Researcher: The target is the DUF4154 domain-containing protein from Flexibacter flexilis.

Target sequence: MKKHLQIIFTIILFSFNSYAQNSDHKFHSVFIMNFIKYIQWPNVNSDFVIGVLGNADIVEELERSVANKNVSGQKIIVKTFDKVSDIDNCQVLYIPQGKSKLLADVITKVSGKNTLIITEKSGLADKGSGINFVLKDGRWKFELNKDATEKAGLKVSSDLLRLAILI

Starting binder sequence: MEEAVKEVLELLKNSKSDEERSAIIMSWLRENAKKKGLDAYDQLDVALAAAEATGMETASISDDFFEYLIEAGKQ

Modeller: None of this has been measured in a lab: the structures are predicted, and each effect is called from how a structure prediction model rates the interface.

Researcher: The first step changes three residues on the binder's helix 4: arginine in place of Ala59, methionine in place of Leu69 and threonine in place of Ile70. Ala59 sits at the edge, barely near the target's Ser65. Leu69 packs against the target's Leu163, and Ile70 against its Tyr38, Asp159 and Leu163. What verdict would you give this trio for binding the target?

Modeller: Neutral; predicted binding is about flat, so the starting design stays the best design so far. Thr70 keeps only Asp159, probably because it is smaller and more polar than isoleucine. Arg59 lies near the target's Lys69, a like charge, while the backbone of Met69 hydrogen-bonds to the target's Arg162. The pose also shifts, and binder residues Tyr41 and Leu44 lose packing on the target's Phe27. The contacts don't show why the total holds level.

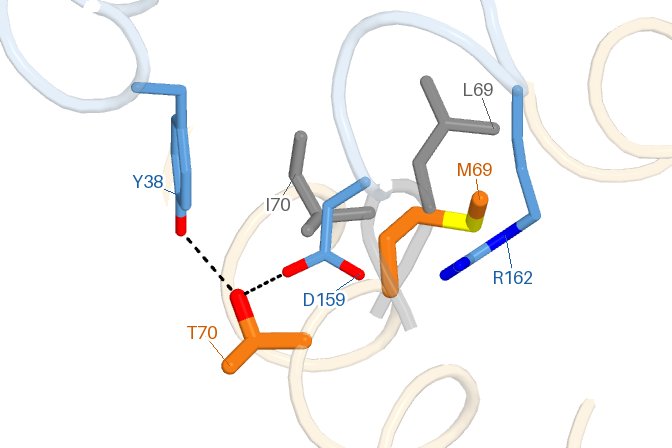
Threonine in place of Ile70 and methionine in place of Leu69, with the old binder laid onto the new pose: old side chains are gray, new ones orange, and the target's Tyr38, Asp159 and Arg162 blue. Each close-up shows one of several predicted models, with close polar atoms joined by dashes; some don't hold up in repeat predictions, and the text doesn't count them.

Researcher: The next step again starts from the original design. It puts leucine in place of Ala59 and glutamine in place of Leu69, the residue resting on the target's Leu163. Is this variant a poorer binder of the target than the best design so far?

Modeller: Yes, a poorer binder, by prediction, and it is dropped. The model doesn't settle on a trustworthy pose, so there are no new contacts to interpret. Glutamine's polar side chain may suit the greasy Leu163 poorly, but Leu59 changes at the same time and the two can't be separated.

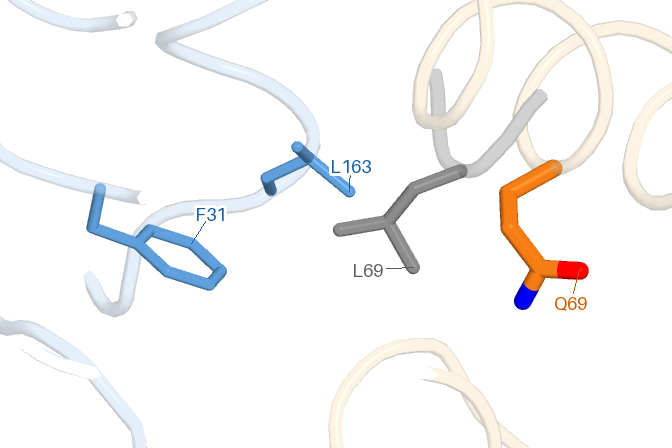
Glutamine in place of Leu69, laid onto the earlier design's pose, with the target's Phe31 and Leu163.

Researcher: Now serine in place of Phe66, with histidine in place of Ile70. Phe66 is in the middle of helix 4 and packs on five target residues: Phe31, Asn34, Tyr38, Leu160 and Leu163. Ile70, one turn along, packs on Tyr38, Asp159 and Leu163. Would the pair tighten or loosen the grip on the target?

Modeller: Neither, likely; the computed binding is about the same, and the starting design remains the best. Ser66 hydrogen-bonds to the target's Asn34 and touches Lys37, while His70 packs on Tyr38 and hydrogen-bonds to Asp159. Elsewhere the binder's Glu67 loses its salt bridge with Lys37, but Leu44 gains packing on Val30. Perhaps the new polar contacts offset the lost greasy ones.

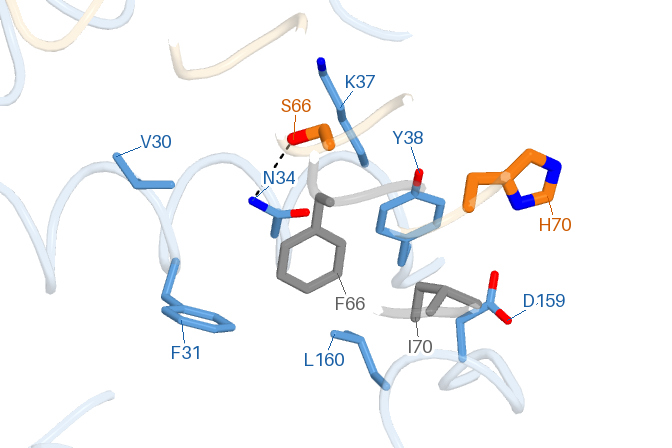
Serine in place of Phe66 and histidine in place of Ile70, with the target's Val30, Phe31, Asn34, Lys37, Tyr38, Asp159, Leu160 and Leu163.

Researcher: This step puts methionine in place of Ala40, at the start of helix 3, and threonine in place of Ser62 on helix 4. Ala40 has no steady contact with the target; Ser62 hydrogen-bonds to its Asn34. What verdict would you give the two together?

Modeller: Favourable; predicted binding goes up, and this becomes the best design so far. Met40 packs on the target's Phe31 and Thr62 on its Val30. Both new side chains are larger and bring more greasy surface, a plausible reason for the gain, though the mutations aren't tested apart. There are costs: Tyr41 loses Phe31 and a hydrogen bond to the backbone of Leu163, and the binder's Glu52 loses its salt bridge with Lys26.

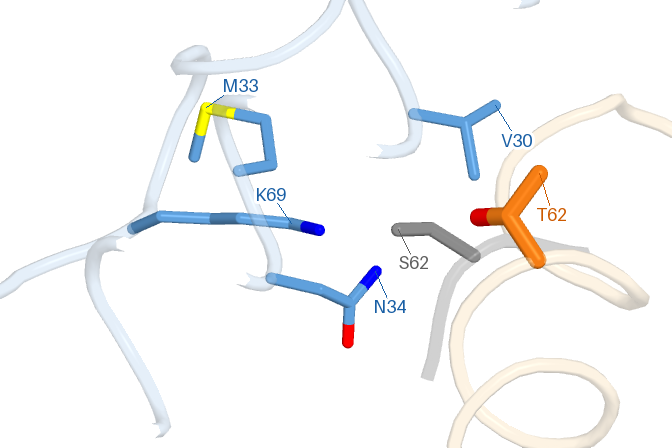
Threonine in place of Ser62, with the target's Val30, Met33, Asn34 and Lys69.

Researcher: From that design, three mutations on helix 4: isoleucine in place of Thr58, asparagine in place of Glu67 and serine in place of Lys74. Thr58 has no steady contact, Glu67 is only marginally near the target's Tyr38, and Lys74 is at the fringe of its Asp159 and Arg162. Is the variant a poorer binder than the best design so far?

Modeller: Yes, the model expects a poorer binder, and the mutations are not kept. No reliable pose comes out, and the old contacts were so slight that they don't explain the drop.

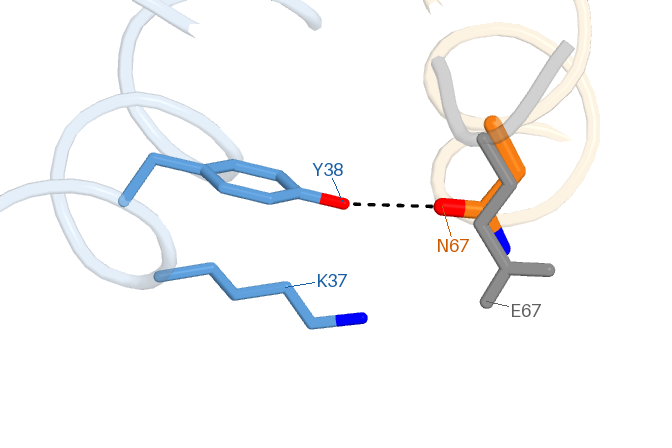
Asparagine in place of Glu67, with the target's Lys37 and Tyr38.

Researcher: Next, isoleucine in place of Leu44 on helix 3, tyrosine in place of Phe66 and methionine in place of Ile70. Leu44 packs on the target's Phe27. Phe66 still has its five partners, and Ile70 still packs on Tyr38, Asp159 and Leu163. Would this set tighten or loosen the grip?

Modeller: Loosen it, and by a large margin in the prediction; the best design so far is unchanged. Again there is no dependable pose. Tyrosine adds a polar hydroxyl where Phe66 is mostly among greasy side chains, which may hurt, but any of the three could be responsible.

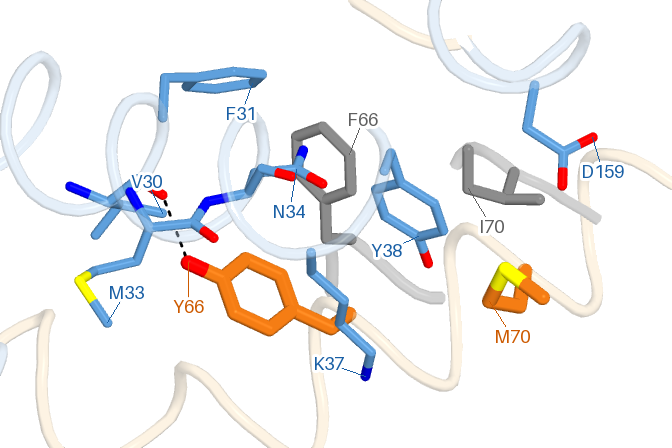
Tyrosine in place of Phe66 and methionine in place of Ile70, with the target's Val30, Phe31, Met33, Asn34, Lys37, Tyr38 and Asp159.

Researcher: Now serine in place of Phe66 comes back alone, with Ile70 left as it is. Phe66 still packs on the target's Phe31, Asn34, Tyr38, Leu160 and Leu163. What verdict would you give it?

Modeller: Unfavourable; predicted binding goes down, and Phe66 stays. The new pose is too uncertain to read. Serine is small and polar, so it probably can't replace that broad packing. The earlier serine variant held level, but it also carried His70 and was built on the starting design, so the comparison isn't direct.

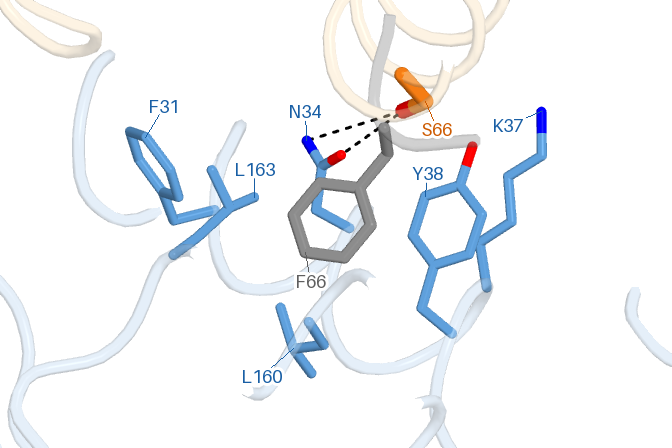
Serine in place of Phe66, with the target's Phe31, Asn34, Lys37, Tyr38, Leu160 and Leu163.

Researcher: The next single mutation is on helix 3: leucine in place of Tyr41, which packs on the target's Phe27, Arg139 and Trp140. Is the variant a poorer binder than the best design so far?

Modeller: No, an equivalent binder, as far as the prediction can tell, so tyrosine is retained. Leu41 packs on Phe27 alone. Keeping that greasy contact may be enough to make up for the ones it gives up.

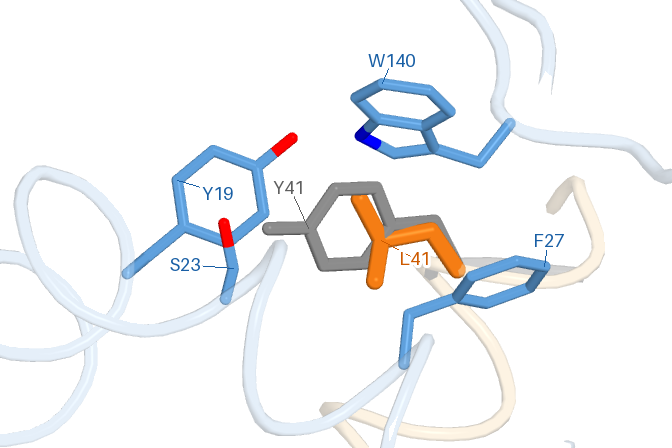
Leucine in place of Tyr41, with the old binder laid onto the new pose and the target's Tyr19, Ser23, Phe27 and Trp140.

Researcher: At the same position, arginine in place of Tyr41, again judged against tyrosine and its packing on Phe27, Arg139 and Trp140. Would it tighten or loosen the grip on the target?

Modeller: Tighten it, with a large predicted gain; this is the new best design so far. Arg41 forms a salt bridge with the target's Asp24 and a hydrogen bond to Ser23, and still packs on Phe27 and Trp140. The likely reason is charge: arginine is positive and Asp24 negative, a pairing neither tyrosine nor leucine can make.

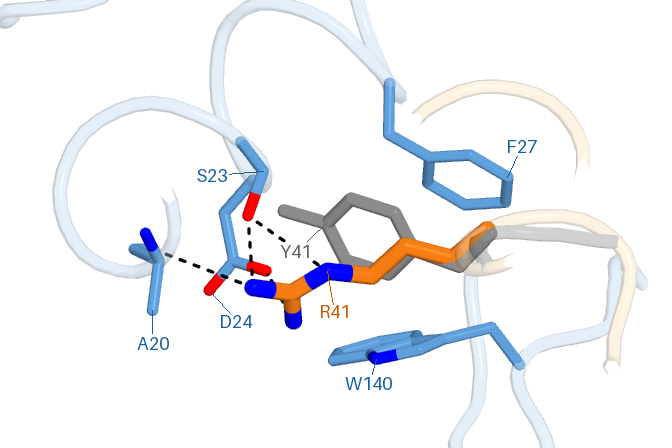
Arginine in place of Tyr41, with the old binder laid onto the new pose and the target's Ala20, Ser23, Asp24, Phe27 and Trp140.

Researcher: Then methionine in place of Arg41, giving up the contacts just described, together with arginine in place of Ile70, which now packs on the target's Tyr38 and Asp159. What verdict would you give this pair?

Modeller: Strongly unfavourable; the model has binding falling far, and the pair is rejected. Met41 turns up against the target's Lys141 and Leu163, while Arg70 packs on and hydrogen-bonds to Tyr38. The whole pose moves, and the binder's Asp39 loses its contacts with Arg139 and the backbone of Trp140. Uncharged methionine can't pair with Asp24, a probable part of the loss, but Arg70 may share the blame.

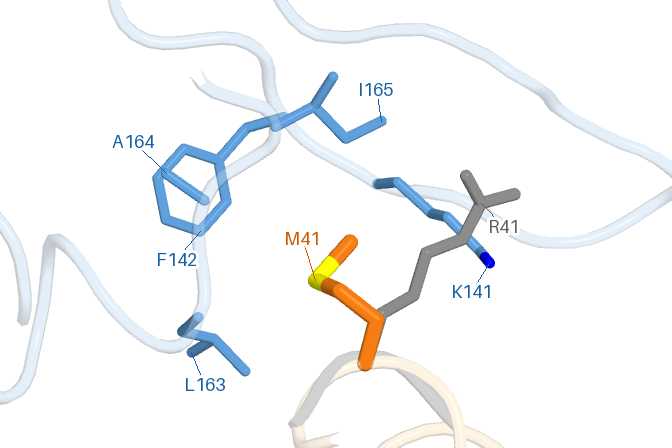
Methionine in place of Arg41, with the old binder laid onto the new pose and the target's Lys141, Phe142, Leu163, Ala164 and Ile165.

Researcher: Back on helix 4, aspartate in place of Ala59, lysine in place of Glu67 and alanine in place of Gly73. Ala59 is barely near the target's Lys69, Glu67 has a salt bridge with its Lys37, and Gly73 only skirts its Arg162. Is this variant a poorer binder than the best design so far?

Modeller: No, it is predicted to be a better binder, and it becomes the best design so far. Asp59 forms a salt bridge with Lys69, and Ala73 packs on Leu163. Lys67 has little contact, but the binder's Asp63 switches its salt bridge from Lys69 to Lys37, so both target lysines are still paired with acids. That charge match is a reasonable explanation, though the three mutations can't be credited separately.

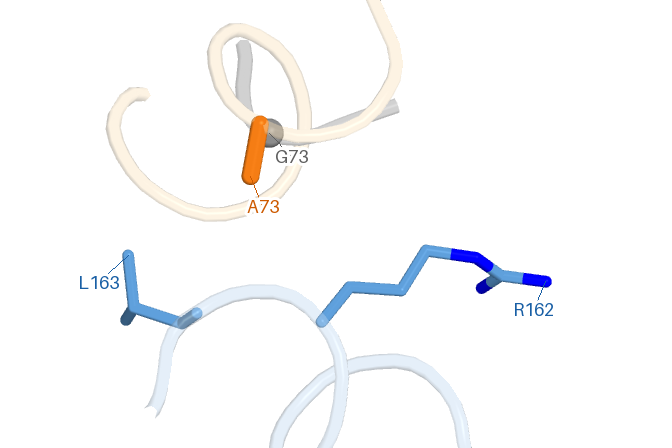
Alanine in place of Gly73, with the target's Arg162 and Leu163.

Researcher: Next, lysine in place of Arg41 and isoleucine in place of Asp45, both on helix 3. Arg41 has its salt bridge with the target's Asp24 and packs on Phe27 and Trp140; Asp45 is barely near Tyr19. Would the pair tighten or loosen the grip?

Modeller: Neither, likely; predicted binding is about level, and the pair is not adopted. Lys41 keeps the salt bridge and the packing and hydrogen-bonds to Ser23, presumably because it carries the same positive charge. Ile45 packs on the target's Phe16 and Ser23, with no visible benefit overall.

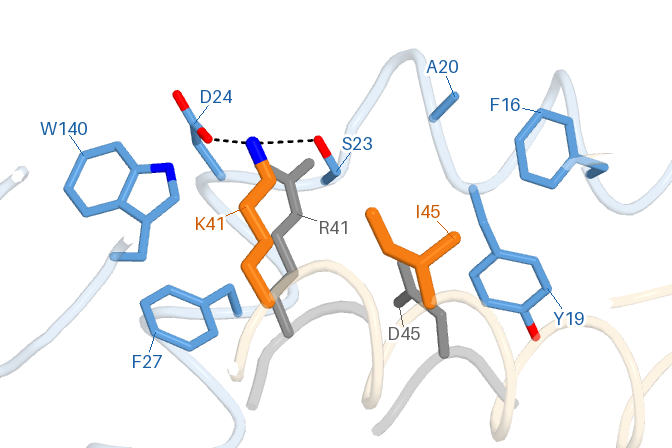
Lysine in place of Arg41 and isoleucine in place of Asp45, with the target's Phe16, Tyr19, Ala20, Ser23, Asp24, Phe27 and Trp140.

Researcher: This step swaps acids for acids: aspartate in place of Glu2 on helix 1, which packs on the target's Phe16, and glutamate in place of Asp63, which has the salt bridge with Lys37. What verdict would you give it?

Modeller: Neutral; binding is modelled as flat, and the best design so far stands. Asp2 loses Phe16 and is left barely near Asn17, while Glu63 keeps the salt bridge with Lys37. The preserved negative charge at 63 probably helps to hold things level.

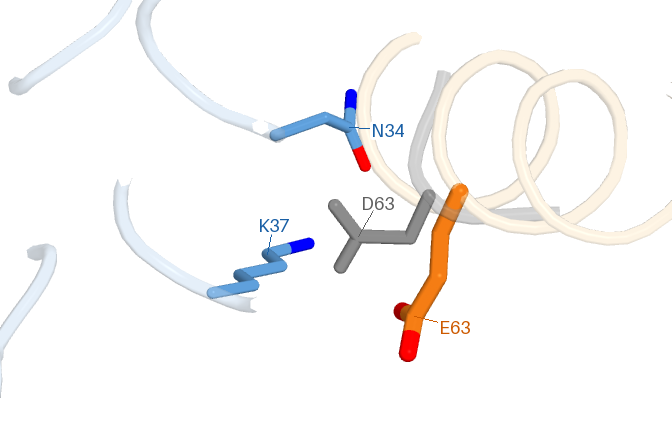
Glutamate in place of Asp63, with the target's Asn34 and Lys37.

Researcher: Isoleucine in place of Asp45 now appears on its own, replacing a residue that hardly meets the target's Tyr19. Is the variant a poorer binder than the best design so far?

Modeller: No, an equivalent binder by prediction, so Asp45 remains. Ile45 again packs on the target's Phe16 and Ser23, and the contacts don't explain why this adds nothing.

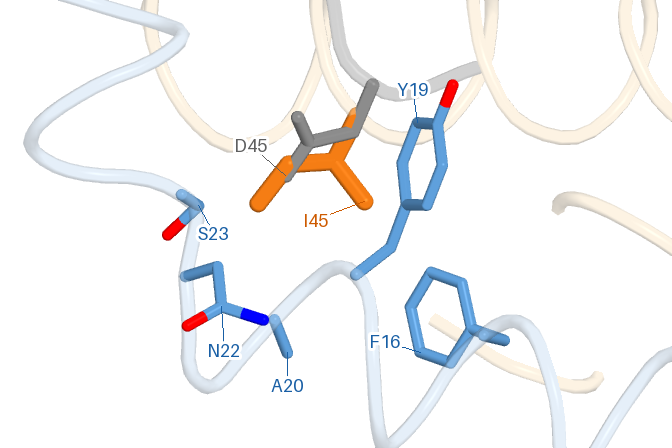
Isoleucine in place of Asp45, with the target's Phe16, Tyr19, Ala20, Asn22 and Ser23.

Researcher: Three more on helix 4: glutamine in place of Asp63, glutamate in place of Lys67 and phenylalanine in place of Leu69. Asp63 pairs with the target's Lys37, Lys67 is barely near Tyr38, and Leu69 packs on Phe31 and Leu163. Would they tighten or loosen the grip?

Modeller: Loosen it, with a large predicted loss, so none is kept. Gln63 is barely near Lys37, Glu67 gains nothing firm, and Phe69 keeps Leu163 but not Phe31. Neutral glutamine can't form the salt bridge that Asp63 had, a likely contributor, though the three mutations aren't separated.

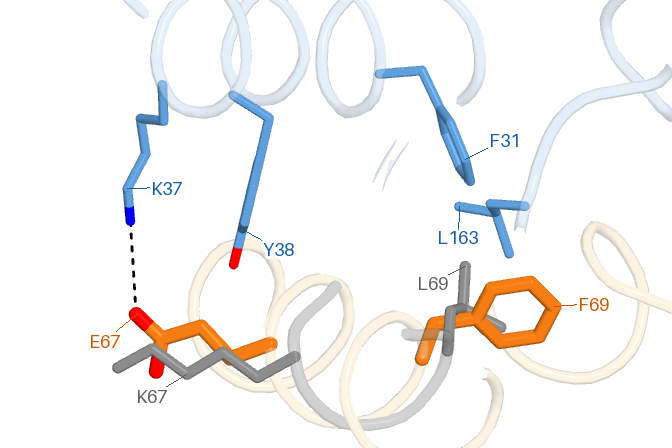
Phenylalanine in place of Leu69 and glutamate in place of Lys67, with the target's Phe31, Lys37, Tyr38 and Leu163.

Researcher: Now serine in place of Gly37, in the loop before helix 3 and barely near the target's Arg139, plus tyrosine in place of Asp63 with its salt bridge to Lys37. What verdict would you give the two?

Modeller: Unfavourable; predicted binding goes down, and the best design so far is unchanged. The backbone of Ser37 hydrogen-bonds to Arg139, and Tyr63 packs on Lys37. Tyrosine lacks the negative charge that paired with that lysine, which may outweigh the new contacts, though Ser37 could also matter.

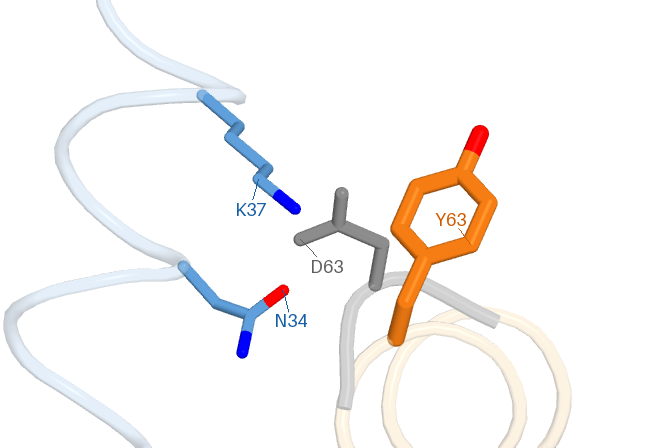
Tyrosine in place of Asp63, with the target's Asn34 and Lys37.

Researcher: Which design is best overall, then?

Modeller: The one with Asp59, Lys67 and Ala73 added to Met40, Arg41 and Thr62. It is predicted to bind far better than the start, with a confident modelled interface.

Final binder sequence: MEEAVKEVLELLKNSKSDEERSAIIMSWLRENAKKKGLDMRDQLDVALAAAEATGMETDSITDDFFKYLIEAAKQ

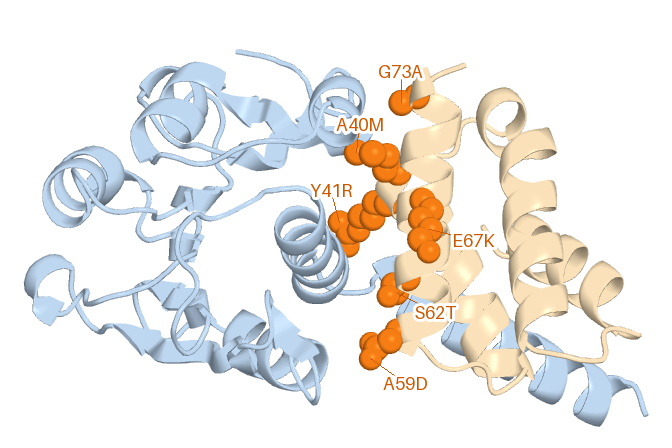
The whole final complex, with the target pale blue, the binder pale orange, and the side chains that differ from the start shown as orange spheres.

Researcher: What does this target want from a binder?

Modeller: The predictions favor a greasy core ringed by matched charges. At the core, position 66 favors phenylalanine against the target's Phe31, Tyr38, Leu160 and Leu163; serine alone is worse there, and tyrosine fails only in company. Leucine at 44 and 69 and isoleucine at 70 also fill this surface. Some substitutes at 69 and 70 hold level within groups, so those preferences are less certain. Met40 and Thr62 add packing, but their gain is shared.

On helix 3, position 41 favors a positive side chain that reaches the target's Asp24 while packing on Phe27 and Trp140. Arginine clearly beats tyrosine, and lysine looks equivalent in its pair. On helix 4, position 63 favors an acid facing Lys37: aspartate and glutamate look interchangeable, while glutamine and tyrosine both appear in losing groups. Aspartate at 59 suits Lys69, again with shared credit.

Avoid shrinking Phe66, and be wary of removing the charges at 41 and 63. Don't count on extra contact alone, either: isoleucine at 45 gains packing but no predicted binding.